Sequence changes in a nanobody designed against a TIGR03792 family protein

The target was a TIGR03792 family protein from Eubacteriales, possibly a single domain of it.

Target sequence: MELKHINKLEKPIAVEEIRVMVSPDWVDRWVELDDEVWTSRLKVSEGFLGKEIWISRDVPGEINVVIYWADYDIWQSHDKSGWCIELDQQMEQRMEGHLLSMEFKFKKNQNFKCYEMSNL

Starting nanobody, numbered sequentially along the chain: QVQLVESGGGLVQAGGSLRLSCGASGTIDTVLIMGWYRQASGKQRELVASITIGGTTIYADSVKGRFTISRDNAKNTVYLQMNSLKPEDTAVYYCKALVRQGSINEFYWGQGTQVTVSS

Binding was never measured, and all structures and effects described here were computational predictions.

Step 1 introduced p.Phe107Leu into CDR3 of the nanobody, and predicted affinity was far lower. Phe107 had rested against target Glu92, Leu99 and Leu100, with a main-chain hydrogen bond to Leu100. The variant could not be placed reliably on the target, so the need for a large ring here was only an inference. The starting design remained the incumbent, the best design so far.

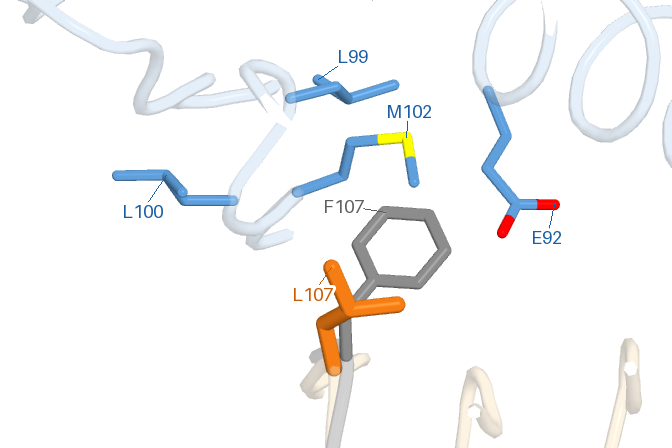
The p.Phe107Leu variant laid onto the earlier pose, with the old side chain in gray, the new one in orange, and target Glu92, Leu99, Leu100 and Met102 in blue. Dashes in these pictures mark polar contacts in a single prediction; the description keeps to bonds found in a majority of the models.

In step 2, p.Thr56Ser in CDR2 left predicted binding essentially unchanged. Like threonine, serine touched target Glu86, hydrogen-bonded to it and made a backbone hydrogen bond to target Gln89. The threonine methyl group therefore appeared dispensable, although the change was not kept.

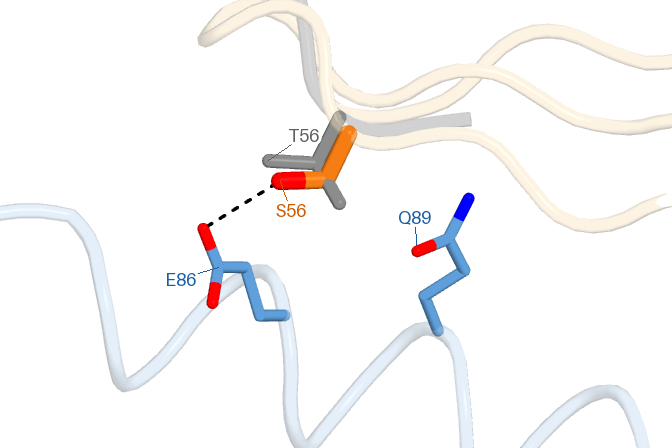
The p.Thr56Ser change beside target Glu86 and Gln89.

Step 3, p.Ile33Tyr in CDR1, had a strongly negative predicted effect. Isoleucine had contacted Ile85, Asp88 and Gln89 on the target helix, whereas tyrosine retained only Gln89. The nanobody moved, gaining a salt bridge from its Arg100 to target Asp79 but losing the contacts of its residues 103 to 105 with the target strand from Met102 to Phe104. The ring was probably too bulky to sit against the helix.

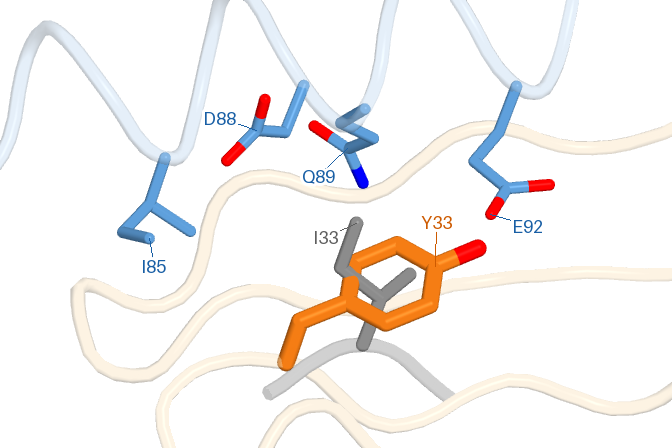
The p.Ile33Tyr change with target Ile85, Asp88, Gln89 and Glu92.

Step 4 combined p.Ile58Met in CDR2 with p.Ser103Asn and p.Asn105Met in CDR3, and predicted binding was improved. The longer Met58 reached target Gln90 as well as Gln89 and Gln93. Asn103 added packing and a side-chain hydrogen bond to the backbone of target Phe104, and Met105 lay against target Met102 and Phe104, while both kept their main-chain bonds. Any of these additions could have helped, and all three changes entered the new incumbent.

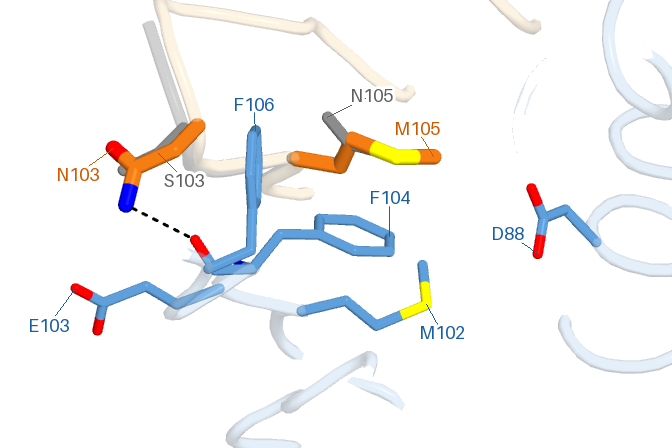
The p.Asn105Met and p.Ser103Asn changes with target Met102, Glu103, Phe104 and Phe106.

Step 5 made three CDR2 changes, p.Ser50Gly, p.Thr52Gln and p.Thr56Arg, and predicted binding was greatly reduced. Ser50 had hydrogen-bonded to target Gln89, Thr52 had touched target Ile85 and Gln89, and Thr56 had bonded to target Glu86. No dependable complex emerged. Small hydroxyl side chains may have suited this polar stretch of helix, but no single change could be blamed.

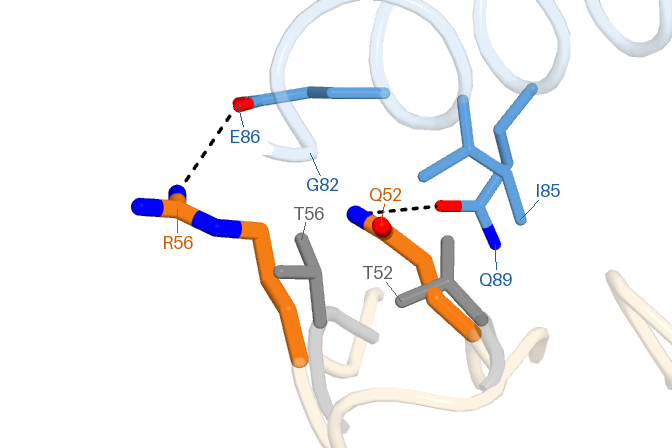
The p.Thr52Gln and p.Thr56Arg changes near target Gly82, Ile85, Glu86 and Gln89.

With p.Asn103Lys and p.Phe107Leu in step 6, predicted affinity was much lower. Lys103 kept the main-chain bond to target Phe104 but lost the side-chain bond and leaned on target Phe106 instead. Leu107 retained the partners of phenylalanine, although step 1 suggested that the smaller side chain carried a cost of its own.

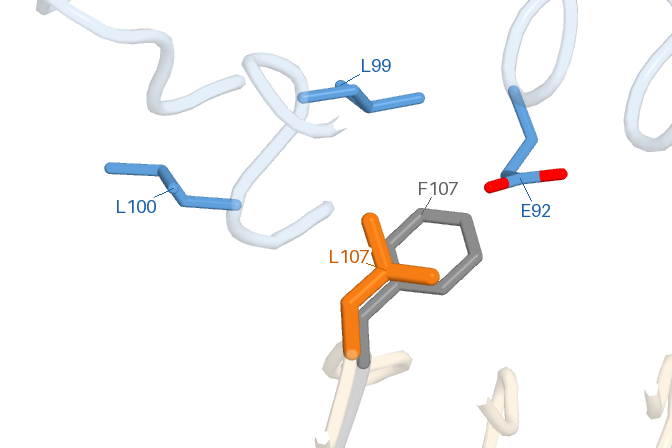
The p.Phe107Leu change against target Glu92, Leu99 and Leu100.

Step 7 paired p.Asn103Thr with p.Phe107Trp, and the predicted effect was negative. Thr103 held only the main-chain bond to target Phe104. Trp107 still bonded to the backbone of target Leu100 but no longer packed against that residue. Either the lost amide or a poorer fit of the larger ring could have been responsible.

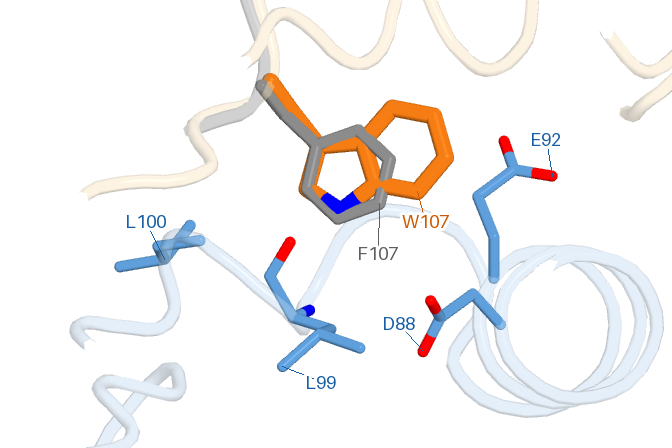
The p.Phe107Trp change with target Asp88, Glu92, Leu99 and Leu100.

In step 8, p.Thr52Glu sharply reduced predicted binding. Glutamate preserved the contacts of threonine with target Ile85 and Gln89, but also brought its negative charge close to target Glu86. Repulsion between the carboxylates was the likely cause.

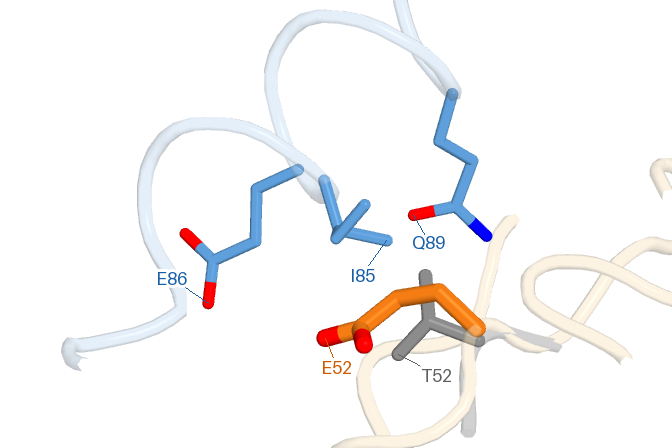
The p.Thr52Glu change beside target Ile85, Glu86 and Gln89.

Step 9 comprised p.Leu32Phe in CDR1 and p.Ile51Val and p.Thr52Gly in CDR2, and gave a far lower predicted affinity. Residue 32 still met target Ile85, and residue 51 still only grazed target Gln89, but Gly52 gave up most of the contact with both. In the altered pose, CDR3 slid along the target strand, pairing Asn103 with target Phe106 and Met105 with target Phe104. Removal of the Thr52 side chain was a plausible trigger, though it was not tested alone.

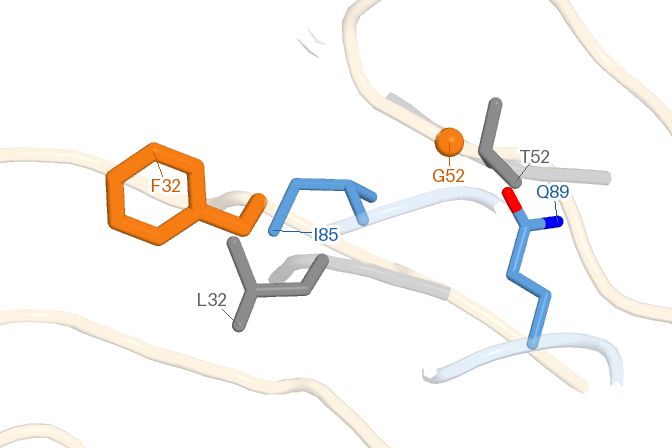
The p.Thr52Gly and p.Leu32Phe changes with target Ile85 and Gln89.

Step 10 combined the reversion p.Met105Asn with p.Glu106Arg, and predicted affinity was higher. Asn105 kept the main-chain bond to target Met102 without the packing of methionine. Arg106 lay against target Ser101, as glutamate had, and nanobody Ile104 now did so too. These contacts did not clearly explain the gain, although a positive charge may have suited the acidic surroundings better. Both changes were carried forward.

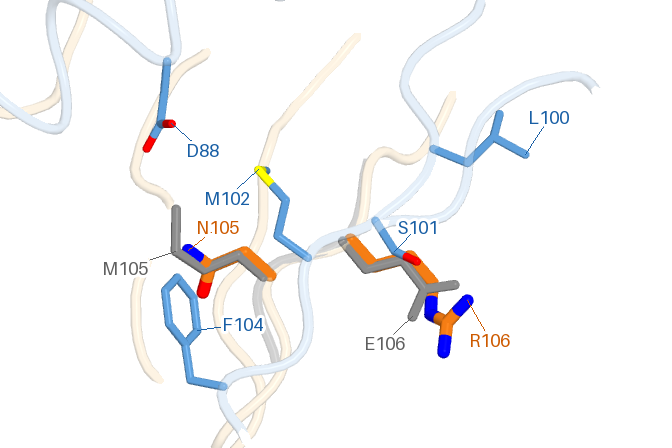
The p.Met105Asn and p.Glu106Arg changes with target Leu100, Ser101, Met102 and Phe104.

For step 11, with p.Leu32Gly, p.Ile33Arg and p.Phe107Trp, the predicted effect was strongly negative. Leu32 and Ile33 had covered target Ile85, and Phe107 had covered target Leu99 and Leu100. Disturbing both hydrophobic patches may have been too much, but the variant's placement was too uncertain to interpret.

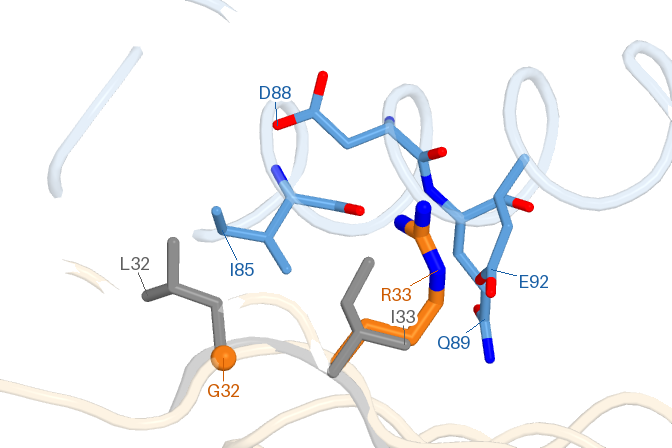
The p.Ile33Arg and p.Leu32Gly changes laid onto the earlier pose, with target Ile85, Asp88, Gln89 and Glu92.

In step 12, p.Met58Ile and p.Asn105Leu together greatly reduced predicted binding. Ile58 fell short of target Gln90. Leu105 touched target Phe104 but lacked the main-chain bond to target Met102, and nanobody Ile104 left target Ser101. The losses at the helix and at the strand could not be separated in this variant.

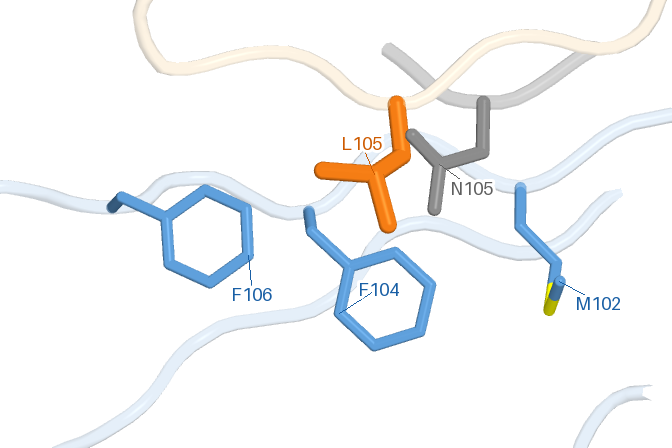
The p.Asn105Leu change near target Met102, Phe104 and Phe106.

Step 13 tested p.Ser50Gln, p.Thr56Arg and p.Asn105Leu, and predicted affinity was much lower. The replaced residues had hydrogen-bonded to target Gln89, Glu86 and Met102, and the variant yielded no trustworthy binding mode. As in step 5, nanobody positions 50 and 56 had both been altered, which hinted that at least one was sensitive.

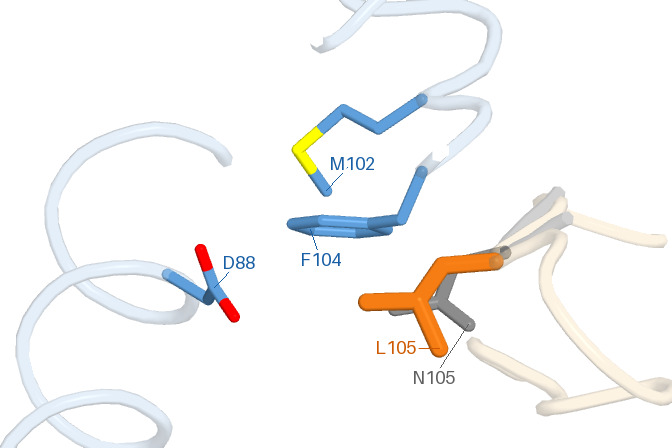
The p.Asn105Leu change with target Asp88, Met102 and Phe104.

Step 14 joined p.Met58Ile to p.Asn103Asp, with a large negative predicted effect. Contact with target Gln90 was again lost. Asp103, whose carboxylate cannot donate a hydrogen bond as the amide can, left target Phe104 for a salt bridge with target Lys108. The nanobody was displaced, and its Asn105 paired with target Phe104 in place of Met102. As in step 3, new ionic contacts apparently did not compensate for disrupted strand pairing.

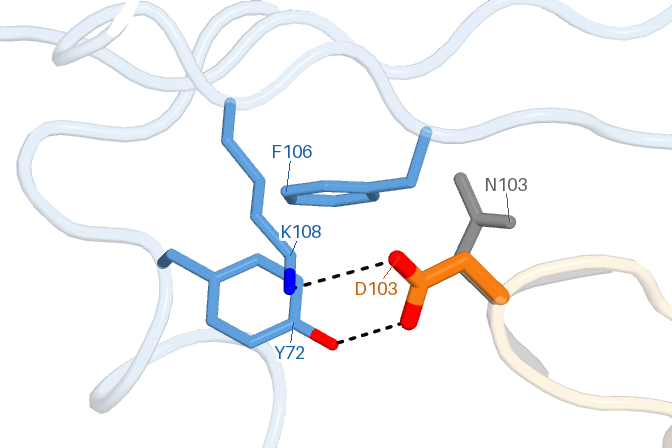
The p.Asn103Asp change, with the old binder laid onto the new pose, near target Tyr72, Phe106 and Lys108.

In step 15, p.Lys96Arg at the base of CDR3 had a positive predicted effect. Arginine preserved the salt bridge of lysine with target Glu92, packed against target Gly97 and hydrogen-bonded to the backbone of Gly97 and Leu99 in the same loop. Nanobody framework residue Tyr37 also settled against Gly97. The broad guanidinium group probably helped by engaging helix and loop at once, and this variant became the incumbent.

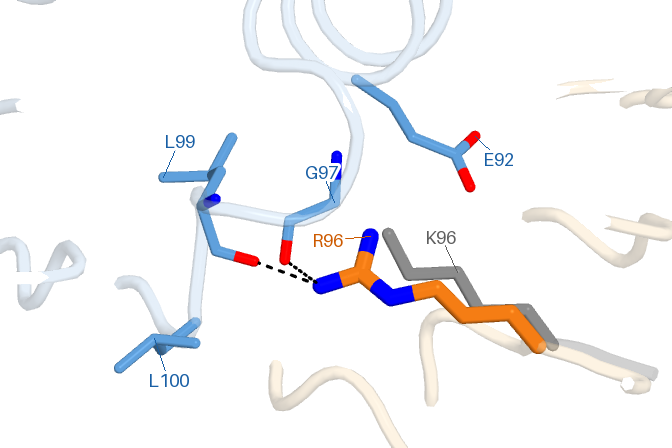
The p.Lys96Arg change with target Glu92, Gly97, Leu99 and Leu100.

After p.Leu32Trp in step 16, predicted affinity was about the same. Tryptophan contacted target Ile85 just as leucine had, and its larger surface found no new partner. Leu32 was retained.

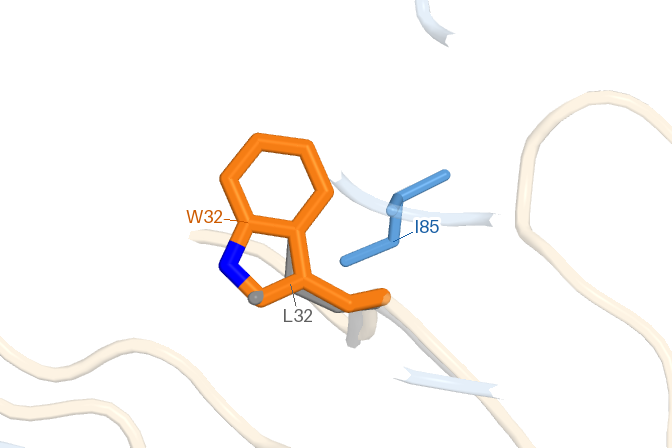
The p.Leu32Trp change beside target Ile85.

Step 17 tested p.Asn105Leu alone, and predicted binding was effectively unchanged. In the incumbent, Asn105 bonded to the backbone of target Met102 and touched target Phe104. Leucine did both and added packing against Met102, but was not adopted. This tolerance pointed to p.Met58Ile as the likelier cause of the loss in step 12, although the incumbent had since changed.

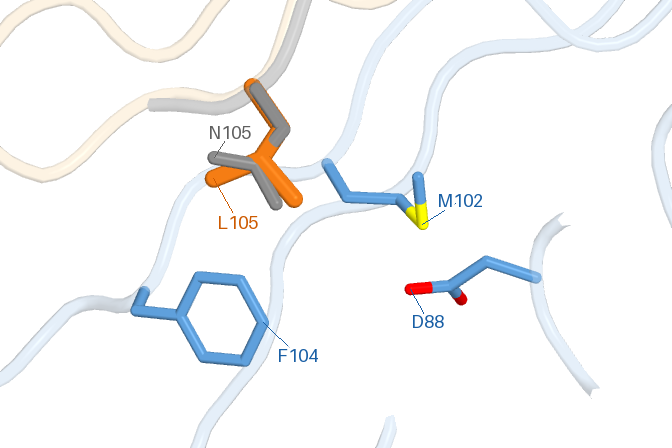
The p.Asn105Leu change alongside target Asp88, Met102 and Phe104.

The best design overall was that of step 15, which carried p.Ile58Met, p.Lys96Arg, p.Ser103Asn and p.Glu106Arg. Its predicted affinity was far higher than that of the starting nanobody, and its interface was modelled with confidence.

Final sequence: QVQLVESGGGLVQAGGSLRLSCGASGTIDTVLIMGWYRQASGKQRELVASITIGGTTMYADSVKGRFTISRDNAKNTVYLQMNSLKPEDTAVYYCRALVRQGNINRFYWGQGTQVTVSS

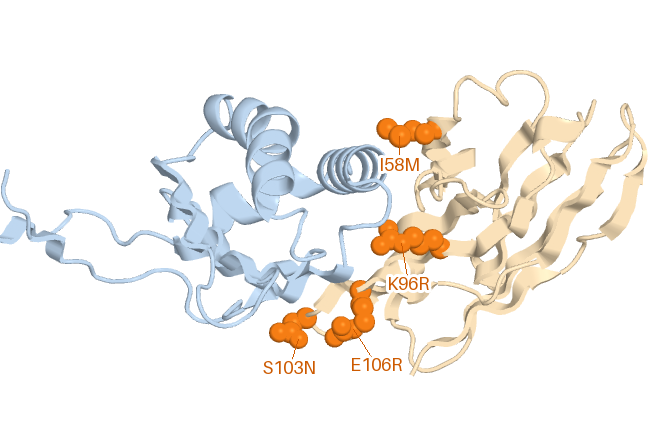
The final complex, with the target in pale blue, the nanobody in pale orange and the side chains that differ from the start as orange spheres.

Taken together, the predictions favored a binder that held the target helix from Ile85 to Gln93 while pairing its CDR3 backbone with the target strand from Leu100 to Phe104. Against the helix, they favored a hydrophobic residue at nanobody position 32, a compact aliphatic one at 33, small hydroxyl side chains at 50, 52 and 56, and methionine at 58. Arginine was preferred at 96, where it linked target Glu92 to the adjoining loop. Along the strand, they favored phenylalanine at nanobody position 107, asparagine at 103 and arginine at 106, while 105 accepted asparagine or leucine. The preferences at 50, 58, 103 and 106 rested only on combined changes. The predictions disfavored a bulky ring at 33, a negative charge at 52 beside target Glu86, leucine at 107, and changes that pulled CDR3 out of register with the target strand.